Biochemist: The target is a right-handed beta helix domain-containing protein from Calditrichaceae: MKKQFYALIAGICFFTGLLSAETLQQAYQEALPGLGYDRLICLTPGEIYTGGLAIANEKIGIKGQGAILDLQGGMISATGSAVIDLDGCVVINGSRGLNLEGKAHSLVTHCTFYGNQYGIYAFTIGIVEVMNTILANNTTYGFACDENTTCILHYLDAYQNPGGNYMAWCES

The starting binder is a nanobody: QVQLVESGGALVQPGGSLRLSCAASGFTISDRSSRWYRQAPGKEREWVAGMSGFDGVPSYEDSVKGRFTISRDDARNTVYLQMNSLKPEDTAVYYCNVYDDISYWGQGTQVTVSS

Modelled complex:
């Protein structure tokens, strides 16, 4: 088990009560180092955060705690050598809910990707591990990857994605 | 018809430079992930460099970082690989790869680094 991933699942976010972020970008800008990440984005349960986020060559953890990420046509994107780990996020209305390119790595757990064009889009030589996650009603694919991506999928529920639950390469 | 054509491969001395081109036709590369791979005789194809379709961020295999530069010219619909400080171990056939729901590959261009 990867140490950062375990820490993200088990860790506790300290809530200051004075956070005013309304966008995912603002939450990123306000985030502090934590749990072994360069930035640990701690979202407030029940809140809606709008817009996308793009990172490159950073290690980011998002502890969503059931918050809604309304991407408004954007995406959560990790490129270069980035690491982006997600726990407890509800991701909606994106062009790509999670976009992984370059050699980016991602661990995803307890998430829902709903109503995006692509739920998870993995065109990376890094490792993408997804568990305890729902991919539903994404208009092209729930999970898309190419031949070069190492995908590890556990307890993944993909259904009602009009283009397909999994792109053909990802069906193993 | 979708087509990728690599060019620029040559025989070059150690320490030399080459620029490879990958010209795309039948689709636009500016919003797609682009990659360079290479395959030496008797070896498996290995990833060398990539450029994100989303934000144009480059990434490199460790052994070429600082020596190779991937770039893209959207007006020419072409991906480049600038290779500097070439070493004999860089000798390979270099392939362009672009992803658009499926992987598209070029035919390859031979790079030989020898004195």
């Amino acid at each position: 088990m990867k140490k950062q991933f375990y820490a993200l699942i088990a860790g506790i976010c300290f809530f200051t009560g004075l956070l005013s972020a309304e966008t995912l970008q603002q939450a990123y800008q306000e985030a502090l180092p934590g749990l072994g990440y360069d930035r640990l984005i701690c979202l407030t349960p029940g809140e809606i955060y709008t817009g996308g986020l793009a990172i490159a060559n950073e290690k980011i953890g998002i502890k969503g705690q059931g918050a809604i990420l309304d991407l408004q046509g954007g995406m959560i994107s990790a490129t270069g050598s980035a690491v982006i780990d997600l726990d407890g996020c509800v991701v909606i209305n994106g062009s790509r809910g999670l976009n992984l390119e370059g050699k980016a790595h991602s661990l995803v757990t307890h998430c829902t990707f709903y109503g995006n064009q692509y739920g998870i889009y993995a065109f990376t030589i890094g490792i993408v591990e997804v568990m305890n996650t729902i991919l539903a009603n994404n208009t092209t694919y729930g999970f898309a990857c190419d031949e070069n991506t190492t995908c590890i999928l556990h307890y993944l529920d993909a259904y009602q994605n009009p283009g397909g639950n999994y792109m053909a390469w990802c069906e193993s | 018809q979708v087509q990728l054509v690599e060019s620029g491969g040559a025989l070059v001395q150690p320490g030399g430079s080459l620029r490879l081109s990958c010209a795309a036709s039948g689709f636009t590369i500016s919003d797609r992930s682009s990659r360079w791979y290479r395959q030496a005789p008797g070896k498996e194809r290995e990833w060398v460099a990539g450029m994100s379709g989303f934000d144009g961020v480059p990434s490199y295999e460790d052994s070429v970082k600082g020596r190779f530069t991937i770039s893209r010219d959207d007006a020419r619909n072409t991906v480049y690989l600038q290779m500097n400080s070439l070493k004999p171990e860089d000798t390979a056939v270099y392939y362009c790869n672009v992803y658009d729901d499926i992987s598209y590959w070029g035919q390859g261009t031979q790079v030989t680094v020898s004195s």

How does it sit on the target?

Structural biologist: The structures and binding effects here are plausible, but all are computed, not measured. Numbering is sequential, not by an antibody scheme. In CDR1, S33 hydrogen-bonds to target E101 and R35 forms a salt bridge with target D146. CDR2 lies across target M75, S77 and T79, while Y99 in CDR3 rests against target Y121 and F123. Framework residues W47, Y60 and D62 meet target K103.

Biochemist: The first step is F54L+D101P. How does it change affinity?

Structural biologist: It is predicted to raise it. In CDR2, F54 touches target A54, M75 and S77, whereas leucine keeps only M75. In CDR3, D101 only grazes target M167, whereas proline settles against target Y121 and F123. Binder D100 gains a salt bridge to target R96, while binder G53 and W105 lose hydrogen bonds. Proline's nonpolar ring may suit the aromatic patch, but neither edit is isolated. Both enter the parent sequence, on which further edits build.

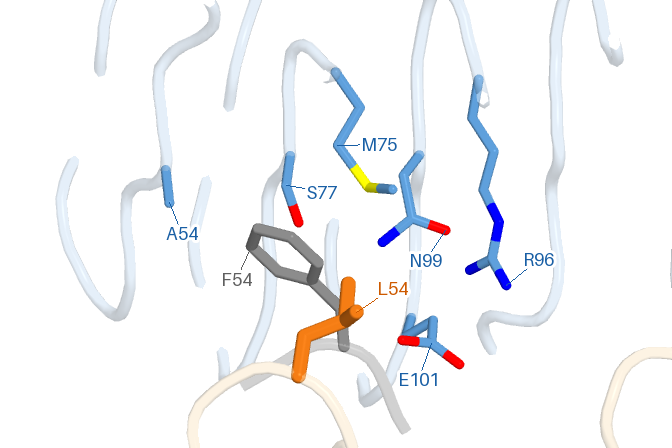
F54L near target M75 and S77, with the old side chain gray, the new one orange and target residues blue. In every panel, a dashed line is a polar contact in that particular model; a bond that most other predictions lack is treated as absent in the text.

Biochemist: Is binding lost with Y99F?

Structural biologist: Yes, predicted binding falls sharply. In the parent sequence, binder Y99 hydrogen-bonds to target E101 and leans on target F123. The variant has no reliable placement, so its contacts are unknown. Phenylalanine removes only the hydroxyl, which suggests that this hydrogen bond matters. Y99 stays.

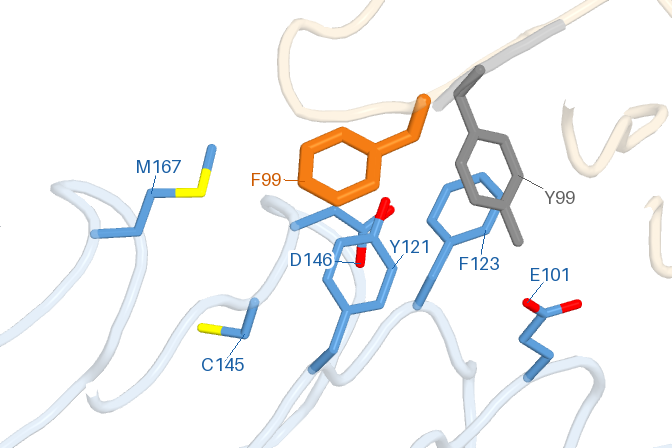
Y99F beside target E101, Y121 and F123.

Biochemist: Relative to the parent sequence, is S33K+Y99V tighter or looser?

Structural biologist: Much looser in the prediction, so it is dropped. Both original residues hydrogen-bond to target E101, and no convincing complex emerges without them. Lysine could complement that glutamate's charge but may be too long here, while valine lacks tyrosine's reach and hydroxyl. Their effects cannot be separated.

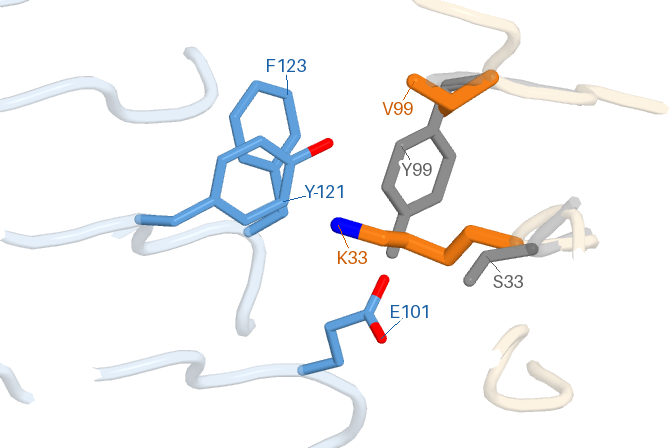
S33K+Y99V laid onto the earlier pose, near target E101, Y121 and F123.

Biochemist: What does R35N+V57Y do to affinity?

Structural biologist: It is expected to lower it greatly, and the parent sequence stands. Binder R35 pairs with target D146, and V57 in CDR2 touches target A56. The variant's position is uncertain. Asparagine cannot make the salt bridge, and tyrosine may crowd a spot that fits valine; either could be responsible.

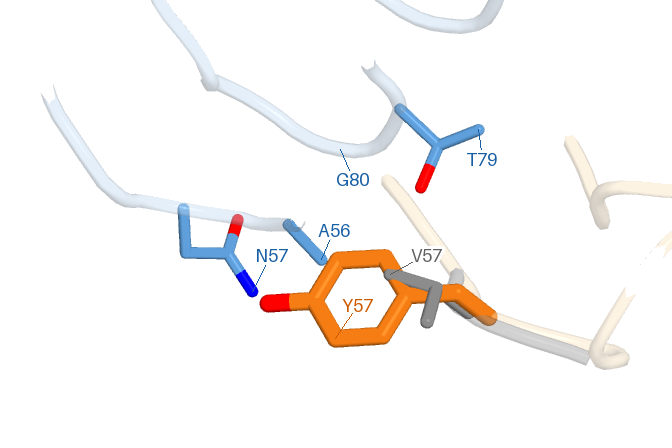
V57Y, with the variant laid onto the earlier pose, near target A56, N57 and T79.

Biochemist: Does R35I+S52G cost binding?

Structural biologist: Yes, modelled binding declines steeply, and neither edit is kept. S52 in CDR2 lies against target T79 and hydrogen-bonds to target E101. Glycine removes that side chain, while isoleucine removes the charge facing target D146. Losing either polar contact might explain why the variant finds no dependable fit.

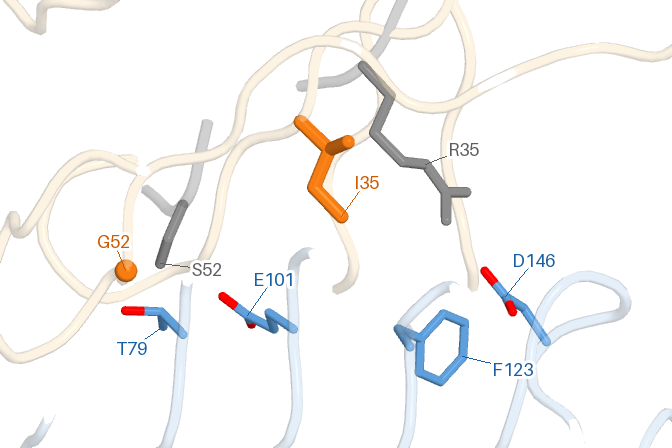
R35I+S52G near target T79, E101 and D146.

Biochemist: Is R35Y a tighter or a looser binder?

Structural biologist: Far looser, as computed, so R35 stays. Tyrosine is large and can hydrogen-bond, but it offers target D146 no positive charge, and the variant cannot be placed with confidence. This single edit points to a need for arginine's salt bridge.

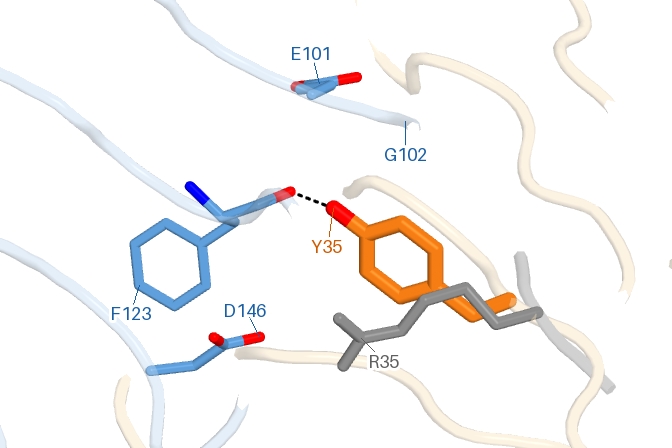
R35Y beside target F123 and D146.

Biochemist: How does S52L affect affinity?

Structural biologist: Predicted affinity drops a long way, and serine is retained. Its small hydroxyl group reaches target E101 from beside target T79. Leucine cannot make that hydrogen bond and probably needs more room, though there is no trustworthy pose to confirm crowding.

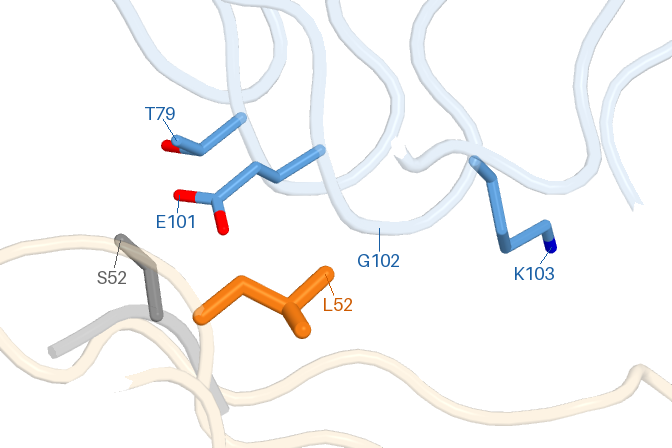
S52L laid onto the earlier pose, near target T79 and E101.

Biochemist: Is binding lost with S59A?

Structural biologist: No, it is predicted to improve, and A59 joins the parent sequence. Serine at this CDR2 position touches target G80 and K103. Alanine keeps both and adds target G102, while binder D55 gains packing against target T79. The serine shows no hydrogen bond to the target, so a methyl group may fit these loops without the cost of burying a hydroxyl.

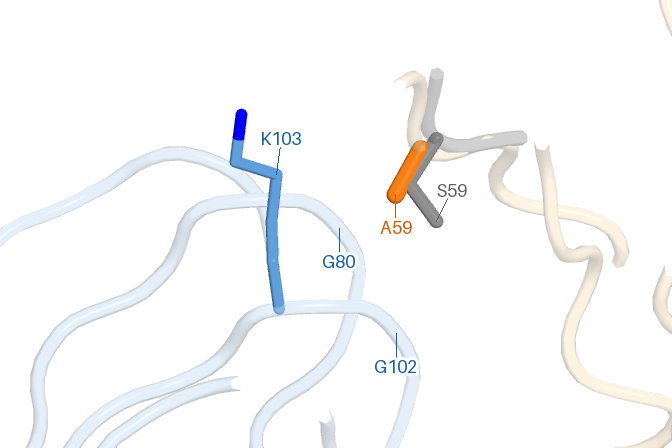
S59A beside target G80, G102 and K103.

Biochemist: Against that parent sequence, is S103E tighter or looser?

Structural biologist: Much looser by prediction, so it is discarded. Binder S103, in CDR3, has no lasting target contact, and the variant has no clear binding position, so contacts don't explain this. Repulsion from nearby target D146 and E147 is one possibility.

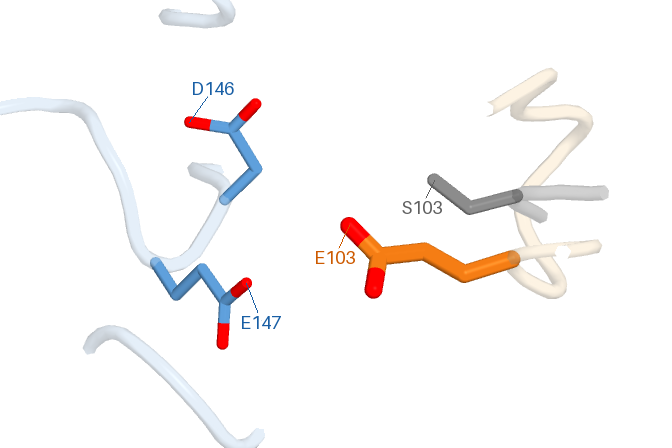
S103E near target D146 and E147.

Biochemist: How does R32M change affinity?

Structural biologist: It raises the computed affinity, and M32 is carried forward. This CDR1 edit trades a positive charge for a flexible nonpolar side chain. Neither residue touches the target consistently, so the contacts leave the gain unexplained.

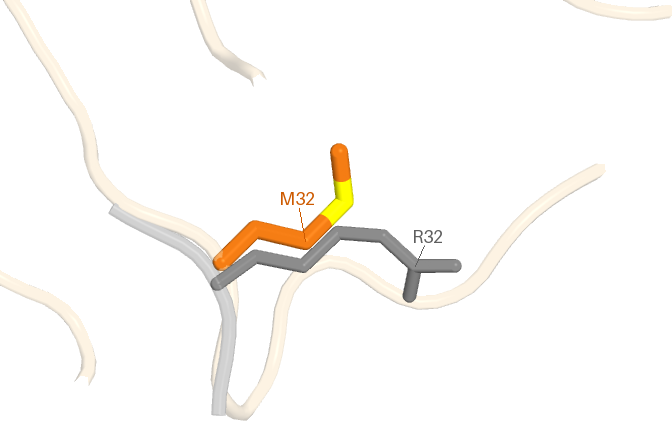
R32M, with no target residue close enough to be drawn.

Biochemist: Does binding suffer with D55Y+Y99L?

Structural biologist: Yes, a large loss is predicted, and both edits are dropped. D55 in CDR2 touches and hydrogen-bonds to target T79, while binder Y99 engages target E101 and F123. The variant has no credible pose. Tyrosine may be too bulky at binder position 55, and leucine lacks Y99's ring and hydroxyl, but their shares are unknown.

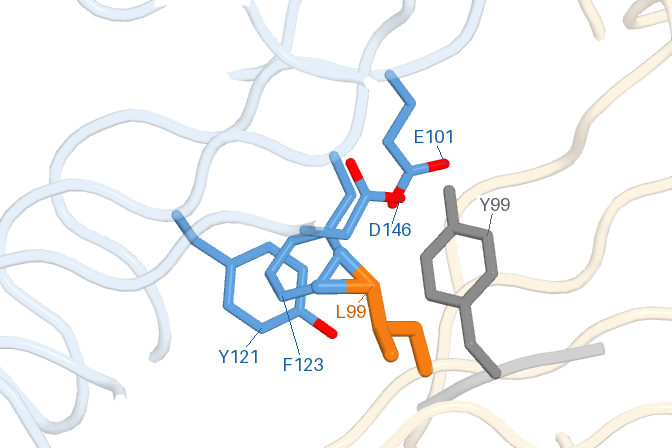
Y99L near target E101, Y121 and F123.

Biochemist: With A59 and M32 now present, is R35Y tighter or looser than the parent sequence?

Structural biologist: Again far looser in the prediction, so it is not adopted. The charge that pairs with target D146 is gone, and no well-defined complex appears. The two intervening edits apparently cannot compensate.

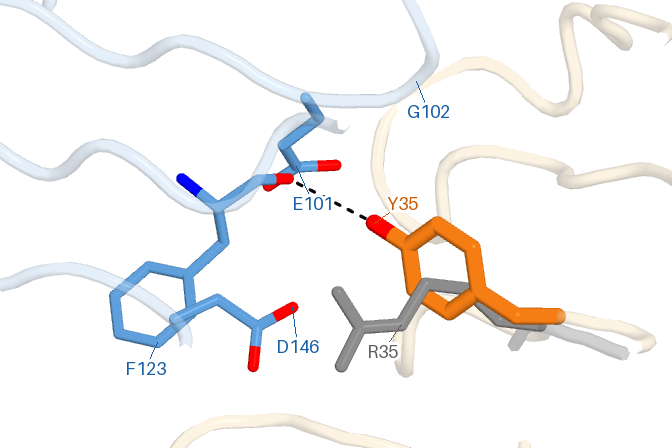
R35Y near target E101, F123 and D146.

Biochemist: What happens to affinity with R35Q?

Structural biologist: It is expected to fall heavily, and R35 remains. Glutamine keeps polarity and some length without a bulky ring, yet its placement is just as uncertain. That suggests the missing salt bridge to target D146 is the problem shared by these arginine replacements.

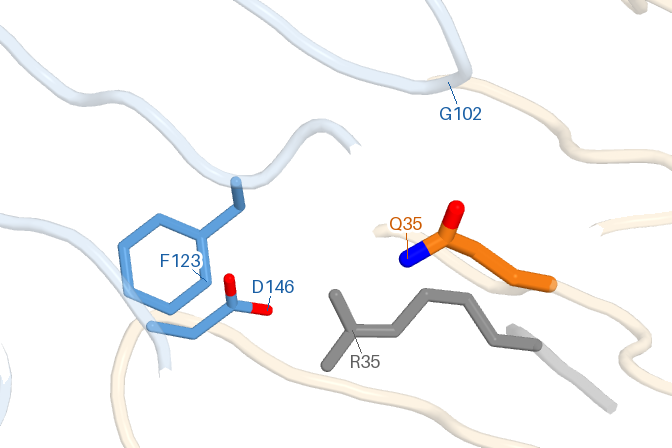
R35Q beside target G102, F123 and D146.

Biochemist: Is binding lost with Y99W+S103R?

Structural biologist: Yes, modelled binding is much weaker, and the parent sequence is unchanged. Binder Y99 bonds to target E101, while binder S103 now just brushes target D146. Arginine might suit that acidic neighbor, but tryptophan enlarges the ring and removes the hydroxyl. With two edits and no reliable pose, arginine's own effect stays unknown.

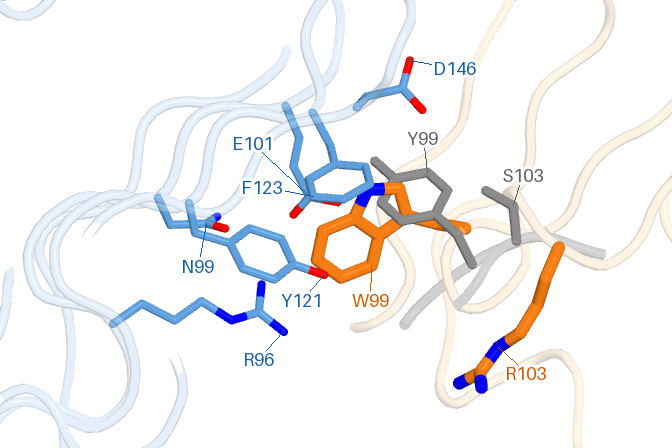
Y99W+S103R laid onto the earlier pose, near target E101, F123 and D146.

Biochemist: Does V57Q bind more tightly or more loosely?

Structural biologist: Far more loosely, as computed, so valine stays. Glutamine keeps the contact with target A56 and reaches target T79, but binder D55 loses its packing on T79, and framework R45 loses a salt bridge to target E147. The longer polar side chain may disturb how the binder sits, outweighing its extra contact.

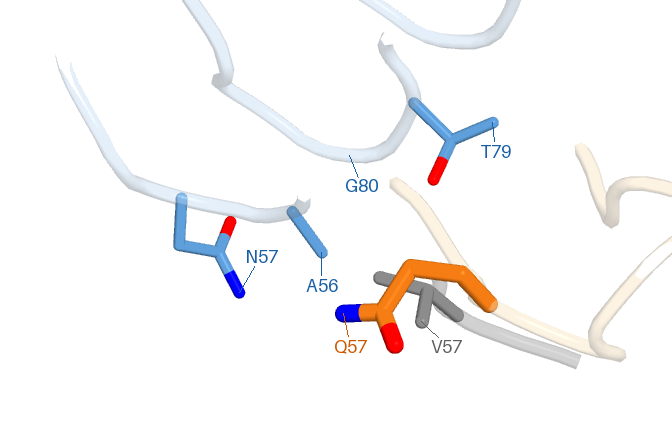
V57Q near target A56, N57 and T79.

Biochemist: How does S33M+D100K change affinity?

Structural biologist: It lowers predicted affinity greatly, and neither edit is kept. Binder S33 hydrogen-bonds to target E101, whereas D100 in CDR3 only skims target Y121. The variant's binding position is unresolved. Methionine cannot replace the hydroxyl, which is a plausible cause, though the charge reversal could also contribute.

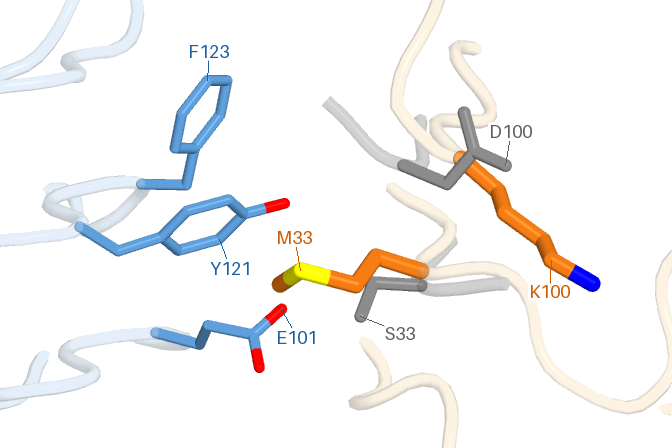
S33M+D100K laid onto the earlier pose, near target E101 and Y121.

Biochemist: Does D55N give up any binding?

Structural biologist: Yes, a great deal in the prediction, so D55 stays. Aspartate rests against target T79 and hydrogen-bonds to it. Asparagine has nearly the same shape and can also hydrogen-bond, yet yields no dependable complex. The carboxylate may be the better acceptor here, though that contact alone hardly explains so large a change.

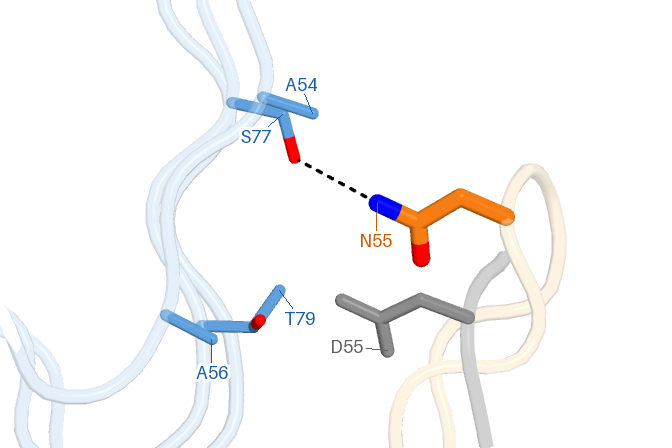
D55N beside target A56, S77 and T79.

Biochemist: Which design comes out best overall?

Structural biologist: The one carrying F54L+D101P+S59A+R32M, which has a confidently modelled interface and is predicted to bind far better than the start: QVQLVESGGALVQPGGSLRLSCAASGFTISDMSSRWYRQAPGKEREWVAGMSGLDGVPAYEDSVKGRFTISRDDARNTVYLQMNSLKPEDTAVYYCNVYDPISYWGQGTQVTVSS

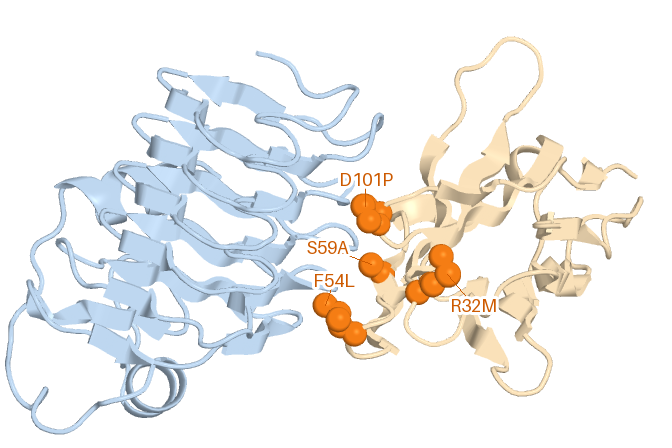
The whole final complex, with the target pale blue, the binder pale orange and the side chains that differ from the start as orange spheres.

Biochemist: So what does this target want from a binder?

Structural biologist: The predictions favor hydroxyl groups around target E101, supplied by small serines at binder positions 33 and 52 and by Y99, whose ring also meets target F123. They favor arginine at 35 facing target D146, and aspartate at 55 against target T79. Single edits support R35, S52, D55 and Y99; the case for S33 rests on paired edits.

Around those polar contacts, they favor compact nonpolar side chains: V57 against target A56, and A59 against target G80, G102 and K103. Binder L54, on target M75, and P101, on target Y118, Y121, F123 and M167, are favored as a pair, and M32 helps without steady contact. The framework contacts with target K103, E147 and N148 are present but untested by edits.

The predictions argue against removing R35's charge, stripping or enlarging the hydroxyl-bearing side chains around target E101, and placing glutamine at binder position 57 or glutamate at 103. Even edits as conservative as Y99F and D55N are expected to cost much of the binding.